The target was the putative 16 kDa subunit of DNA-directed RNA polymerase II from Apicomplexa.

Target sequence (residues cited without a prefix): MYVRMYVYICIYVFAYICTYMWGMFSFAEFKNCKCLNLCELQLILGDQLRLTSKRNEEAQALIKSSFDYASKFATIKNRSSIVDVRTNLERIGELHEYEIAMLVNLLPKTILEARYFIPSLIRLNDEILNSILEHLISYKMYVS

Starting antibody Fv (heavy chain H:, light chain L:, each numbered sequentially): VH: QVQLQESGPGLVKPSQTLSLTCSFSGFSLSLDLVNVGWIRQPSGKGLEWLAYIRSYDNIYYNPSLKSRLTISKDTSKNQVSLKITSVTAADTAVYFCARIKYNSFDYWGQGTLVTVSS VL: DIQMTQSTSSLSASVGDRVTITCRASQRIQKWLAWYQQKPGKAVKLLIYYAKILQSGVPSRFSGSGSGTDYTLTISSLQQEDFATYFCQQNLGQTPTFGQGTKLEIK

Backbone model:
Amino acid sequence: MYVRMYVYICIYVFAYICTYMWGMFSFAEFKNCKCLNLCELQLILGDQLRLTSKRNEEAQALIKSSFDYASKFATIKNRSSIVDVRTNLERIGELHEYEIAMLVNLLPKTILEARYFIPSLIRLNDEILNSILEHLISYKMYVS
Amino acid sequence: QVQLQESGPGLVKPSQTLSLTCSFSGFSLSLDLVNVGWIRQPSGKGLEWLAYIRSYDNIYYNPSLKSRLTISKDTSKNQVSLKITSVTAADTAVYFCARIKYNSFDYWGQGTLVTVSS
Amino acid sequence: DIQMTQSTSSLSASVGDRVTITCRASQRIQKWLAWYQQKPGKAVKLLIYYAKILQSGVPSRFSGSGSGTDYTLTISSLQQEDFATYFCQQNLGQTPTFGQGTKLEIK
């Protein structure tokens, strides 16, 4: 059980996080979420660690380990910026949940880099994809 | 071709719930990764965004109106609905639905006038 | 919320004129700005998105420019059908907001 959850919250399997976590946990604020990025996962796990209700020691340790991993690799730290970037990317349209999550997790600098890691982005016009990338980087700079 | 059309009650009494429906064609909310939103315009005044809904059921509301708004979709009928509770004369406006692509409202309905009066 | 200001509420011009409409944002919006045309009894029409990209089906006499907080819509040779109200809209922020509009009237 816990080994499978840990694997699913790794960067390579984050696209499956919503399905697996739905079966293992109740996450009211993410009940309809299709994919989480690492920044969002960090926020959720951090909130879970701060709850007064108790879990068994094994579950608490796994949540803590997963939180530490997500926190290490989260690209955006500010809670309001993490929410804002998802809202903006969803409003653009033309982006799958997986693509949104990967864009936030990687913050690619160039079209070439973005399409290398996310090949499905080839379908977007170059100028639009550039504007998406510039917008993403502004969230990191805007709040720091 | 992309088309959207609003339908609504025309006249609503104060304190009642205003219900609006957007019927669209030429795209699919579930297949085309686009969003649908609602904008209103009181007579002789500017445009005010109300809400949008995404193909993945993510919902966003204008914060100033959030407590009174409910947006929903029926993807099988190509419809998006908006409800506004506890209406007052300030809710008298032309109501538009529009498709959202690249953060812009690229296609709009013609609008439907809703008047709130006793 | 990011406020959008169109300082000119009404403009008069003749067919064939070059017309410029301005829009200012309360903070930098990184070219995430759209221009719309509204005529009475007609659906609102998107003209320009991302400050300068022309929407499909919009005549090439329309162009957009600007950066930071200051943006413009230009109509290079005004036609009879271009008399309308023009709105700018920012879409960088979480809440999209619109300018008050600039009405373009026959001189």

Nothing was measured experimentally; all structures and binding effects were computational predictions.

The first variant carried H:p.Ile100Asp in CDR-H3, where the isoleucine had only grazed the target's Arg91. Introduced into the starting design, the swap produced a predicted loss in binding and was dropped. The complex could not be modelled reliably. Aspartate might seem a natural partner for arginine, but stripping water from a carboxylate may have cost more than any pairing returned.

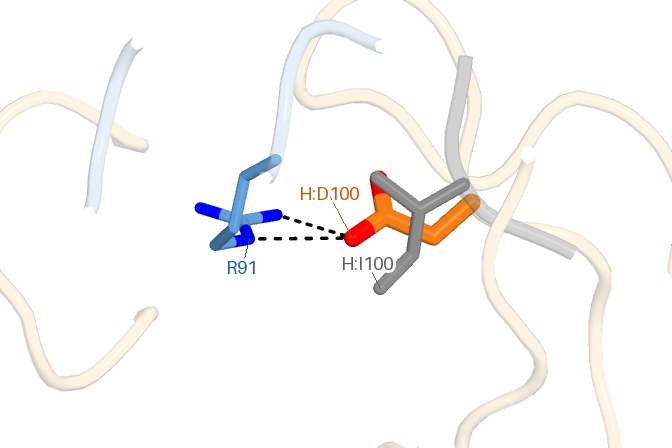
H:p.Ile100Asp beside target Arg91, with the old side chain in gray, the new one in orange and the target in blue. Dashes in these pictures mark polar contacts in a single prediction; the text goes by what most predictions agree on, which may be fewer bonds.

In CDR-L2, L:p.Tyr50Arg replaced a ring that lay against Ser131 on a target helix. The computed effect on binding was unfavorable, so the tyrosine stayed. No dependable structure emerged; a flexible, charged chain probably covered this surface less well than a flat ring.

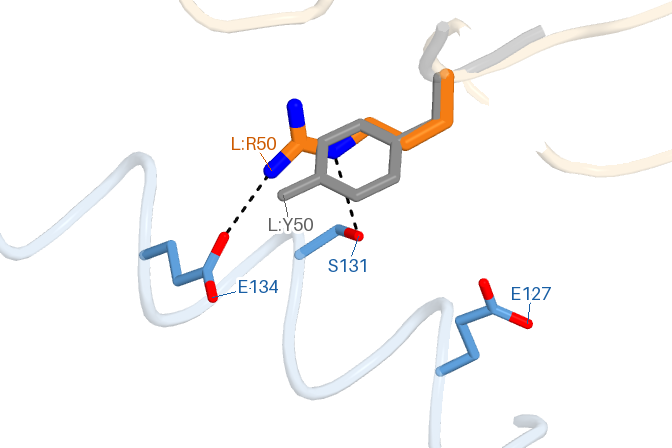
L:p.Tyr50Arg with target Glu127, Ser131 and Glu134.

H:p.Tyr56Trp enlarged a CDR-H2 aromatic that contacted Lys34 and Glu97. When introduced into this binder, it impaired predicted binding and was set aside. Its contacts remained uncertain, though the indole may have been too bulky, or the tyrosine hydroxyl useful in these polar surroundings.

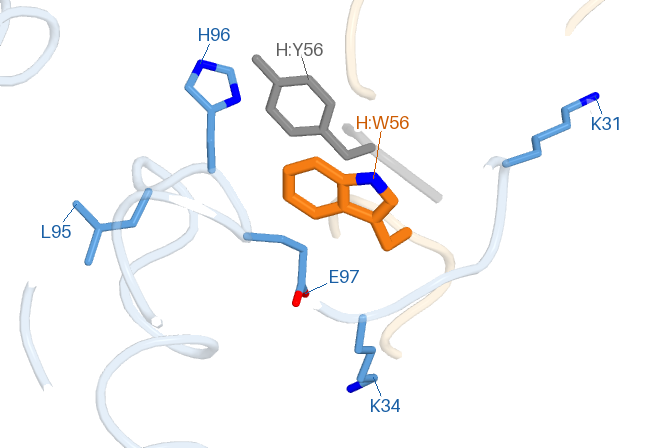
H:p.Tyr56Trp among target Lys31, Lys34, Leu95, His96 and Glu97.

L:p.Ile53Glu put an acid in CDR-L2, where isoleucine had rested on Glu127 and Ile128. Predicted affinity turned out lower, and the starting design remained the parent. The binding geometry was unresolved, but repulsion from Glu127 and poorer nonpolar contact with Ile128 were plausible causes.

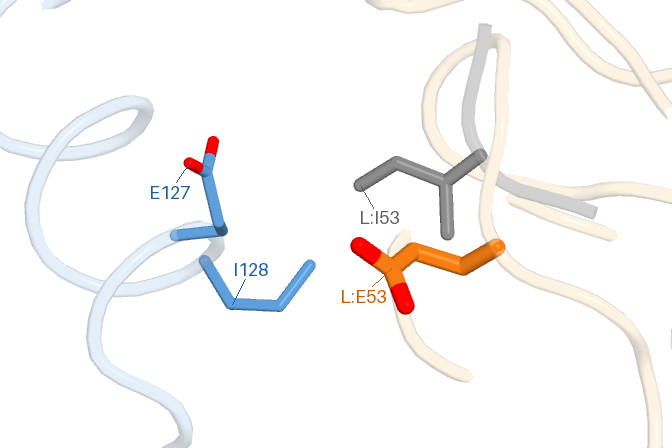
L:p.Ile53Glu next to target Glu127 and Ile128.

H:p.Tyr60Asn shortened a CDR-H2 side chain that touched Thr87 and hydrogen-bonded to Glu90. In the parent, it produced a loss in computed binding and was not kept. The variant could not be placed on the target with confidence. Asparagine can donate a hydrogen bond too, but likely lacked the reach to maintain both contacts.

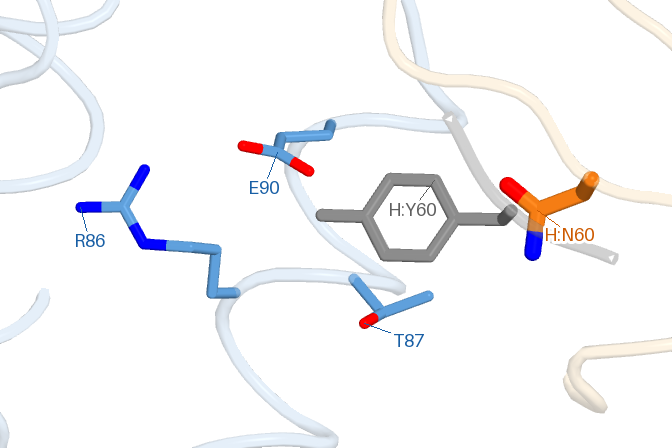
H:p.Tyr60Asn with target Arg86, Thr87 and Glu90.

H:p.Ile100Tyr brought an aromatic ring to the CDR-H3 position that lightly brushed Arg91. The prediction for binding was unfavorable, and isoleucine was retained. There was no trustworthy model to inspect, but together with the aspartate result, this suggested a preference for a moderately sized nonpolar residue.

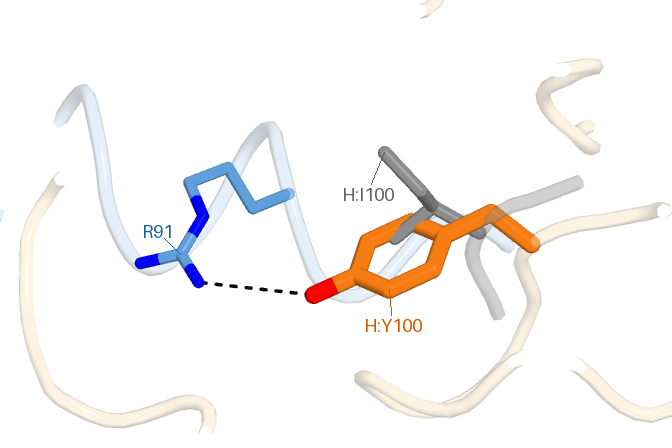
H:p.Ile100Tyr beside target Arg91.

H:p.Arg54His removed a CDR-H2 arginine that lay along Glu90, formed salt bridges with Glu90 and Glu97, and hydrogen-bonded to the Leu95 backbone. Placed in this binder, it was predicted to impair binding and was discarded. No reliable arrangement was obtained. The shorter, mostly neutral histidine may have fitted poorly, or this particular parent may have depended on the arginine's contacts.

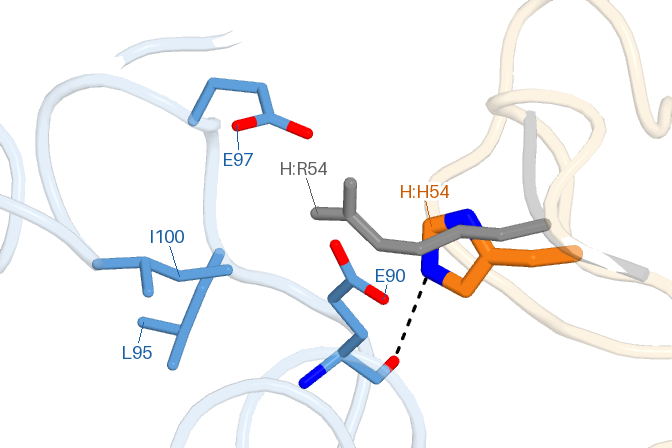
H:p.Arg54His with target Glu90, Leu95, Glu97 and Ile100.

L:p.Trp32Gln exchanged a large CDR-L1 ring, which leaned on Ile92, for a smaller polar side chain. Predicted affinity following the swap turned out far higher, and this variant became the parent. L:Gln32 hydrogen-bonded to Asn88 and contacted His135. H:Asn103 traded a hydrogen bond to the Ile92 backbone for one to the Asn88 backbone, while the salt bridge between L:Lys52 and Glu127 disappeared. A slim amide probably suited the polar Asn88 and His135 better than the indole had.

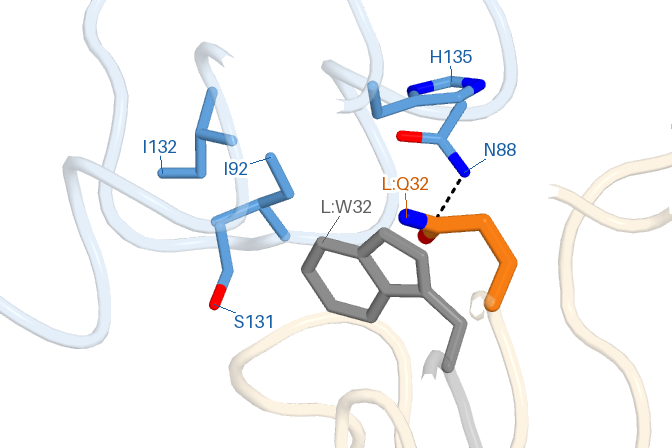
L:p.Trp32Gln among target Asn88, Ile92, Ser131, Ile132 and His135.

H:p.Tyr52Leu replaced a CDR-H2 ring that sat against Arg91. Introduced into the new parent, it produced little net change in predicted binding and was not carried forward. Leucine still met Arg91. Hydrogen bonds appeared from H:Arg54 to the Glu90 backbone and between the H:Asn103 and Ile92 backbones. Those from H:Asn58 to Glu90 and H:Asn103 to Arg91 were lost, as was the contact of H:Ile100 with Arg91. These shifts may have roughly cancelled.

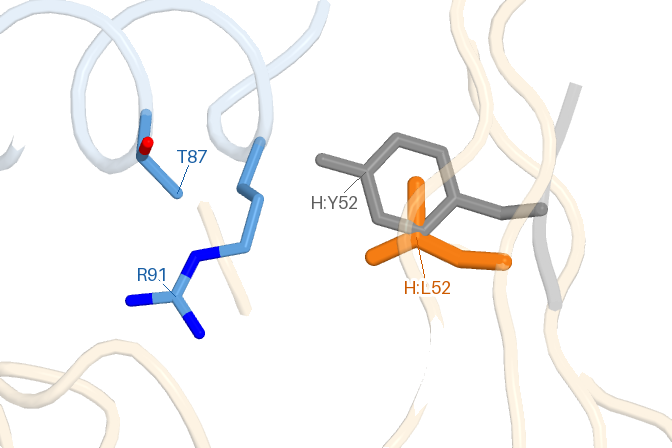
H:p.Tyr52Leu near target Thr87 and Arg91.

L:p.Asn91Ala trimmed a CDR-L3 residue whose backbone hydrogen-bonded to the target's Asn88 and Arg91. The modelled effect on binding was favorable, and the swap joined the parent. Alanine preserved both bonds, which needed no side chain. Elsewhere, L:Lys31 gained contact with Glu134, and H:Asn58 lost its hydrogen bond to Glu90. The contacts did not clearly explain the gain; removing an amide with no partner on the target may have eased the fit.

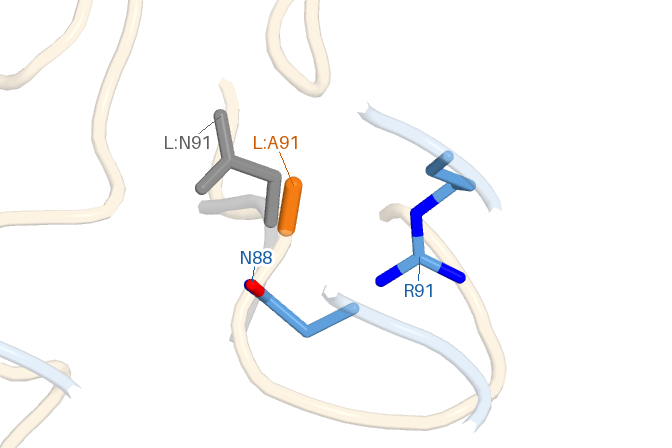
L:p.Asn91Ala with target Asn88 and Arg91.

H:p.Arg54Ser cut back the arginine that still paired with Glu90 and Glu97. In this binder, it had essentially no effect on predicted binding, so the parent stood. Serine scarcely reached Glu90, but H:Tyr56 gained hydrogen bonds to the Leu95 and Glu97 backbones, and H:Asn58 to Glu90. Asn88 lost its hydrogen bond with L:Gln32 and its packing with H:Asn103. Neighbours apparently compensated for the missing salt bridges. The contrast with histidine could have reflected either serine's small size or the changed parent.

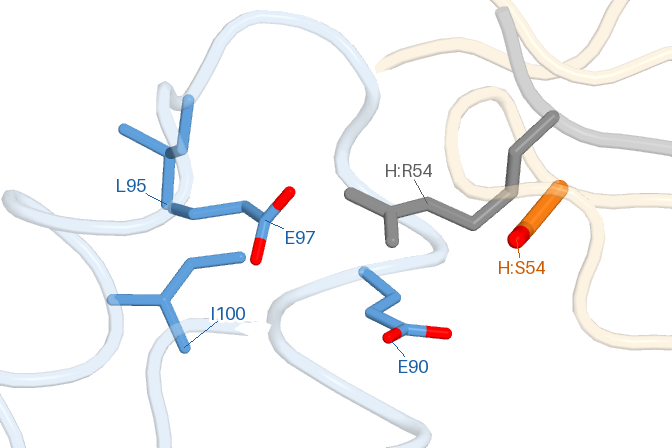
H:p.Arg54Ser with target Glu90, Leu95, Glu97 and Ile100.

L:p.Pro96Leu altered a CDR-L3 proline in contact with Arg91. Computed affinity came out higher, and the variant became the parent. Leucine touched the same residue and nothing changed elsewhere, so the contacts left the cause open. It may have fitted more snugly against the arginine's aliphatic stem, or losing proline may have relaxed the loop.

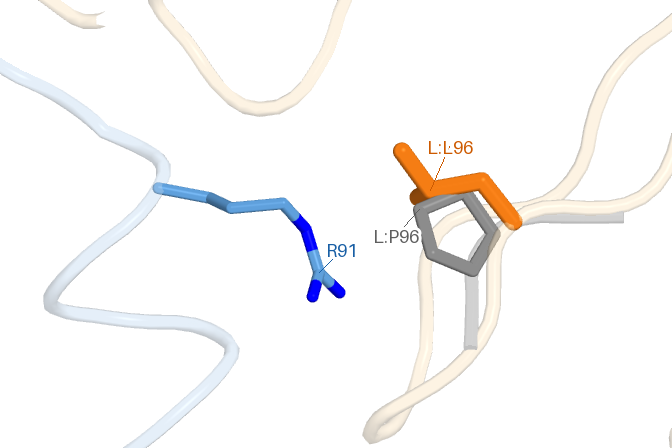
L:p.Pro96Leu beside target Arg91.

H:p.Ile100Tyr was tried in this parent, where the isoleucine now packed against Arg91. The swap produced a predicted loss in binding and was rejected. Tyrosine kept the Arg91 contact, but the hydrogen bond from H:Tyr52 to Arg91 and the salt bridge from H:Arg54 to Glu90 were lost. H:Asn35 switched from the Glu90 backbone to that of Arg91, H:Asn58 bonded to Glu90, and H:Tyr60 met Thr87. The larger ring probably disturbed the network around Arg91 more than these additions could offset.

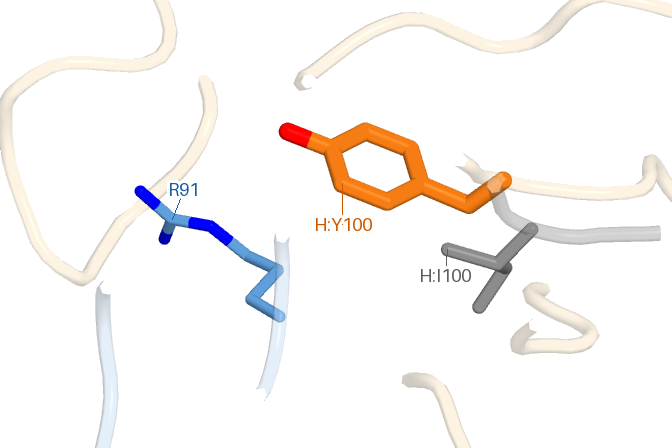
H:p.Ile100Tyr in the later parent, with target Arg91.

H:p.Arg54Ser was also made in this parent, removing the salt bridges to Glu90 and Glu97. The expected effect on binding was about neutral, and arginine stayed. Serine made only marginal contact with Glu90. H:Tyr56 settled against Glu90 and hydrogen-bonded to the Leu95 backbone, and H:Asn58 bonded to Glu90, while L:Tyr49 lost contact with Ile128 and L:Gln94 with Val83. The rest of CDR-H2 again seemed to make up the difference.

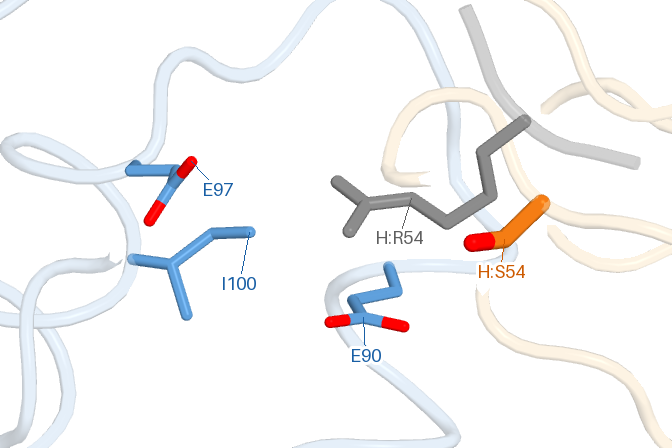
H:p.Arg54Ser in the later parent, with target Glu90, Glu97 and Ile100.

The best design combined L:p.Trp32Gln, L:p.Asn91Ala and L:p.Pro96Leu. It was predicted to bind far better than the start, with a confidently modelled interface.

Final sequence: VH: QVQLQESGPGLVKPSQTLSLTCSFSGFSLSLDLVNVGWIRQPSGKGLEWLAYIRSYDNIYYNPSLKSRLTISKDTSKNQVSLKITSVTAADTAVYFCARIKYNSFDYWGQGTLVTVSS VL: DIQMTQSTSSLSASVGDRVTITCRASQRIQKQLAWYQQKPGKAVKLLIYYAKILQSGVPSRFSGSGSGTDYTLTISSLQQEDFATYFCQQALGQTLTFGQGTKLEIK

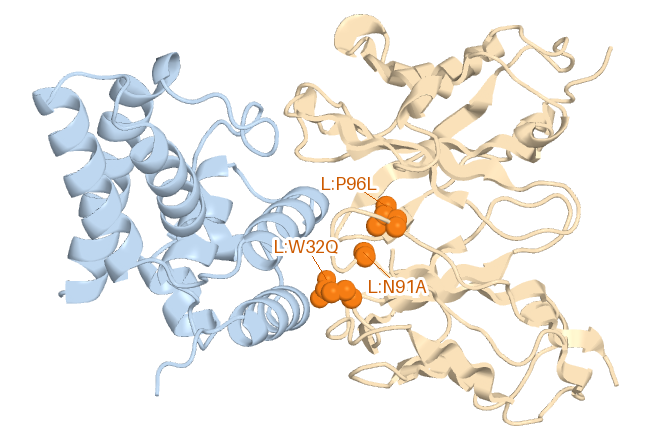
The final complex, with the target in pale blue, the binder in pale orange and side chains differing from the start as orange spheres.

Overall, the predictions favored a binder that surrounded the target's helical Arg91, using H:Tyr52, H:Ile100, H:Asn103, L:Leu96 and the CDR-L3 backbone. They preferred isoleucine at H:100, leucine at L:96, a small side chain at L:91 and, most strongly, a slim polar one at L:32 facing Asn88 and His135. H:Leu33, H:Val34, H:Lys101 and H:Tyr102 held the stretch from Ile92 to His96, but were never varied. In later parents, leucine was tolerated at H:52 and serine at H:54, so the arginine's salt bridges appeared replaceable.

The predictions also favored keeping tyrosine at H:56, H:60 and L:50, and a nonpolar residue at L:53, although each rested on a single swap in the starting design. The choices to avoid were aspartate or tyrosine at H:100, an acid next to Glu127, arginine at L:50, histidine at H:54, a shortened side chain at H:60, and tryptophan at H:56 or L:32.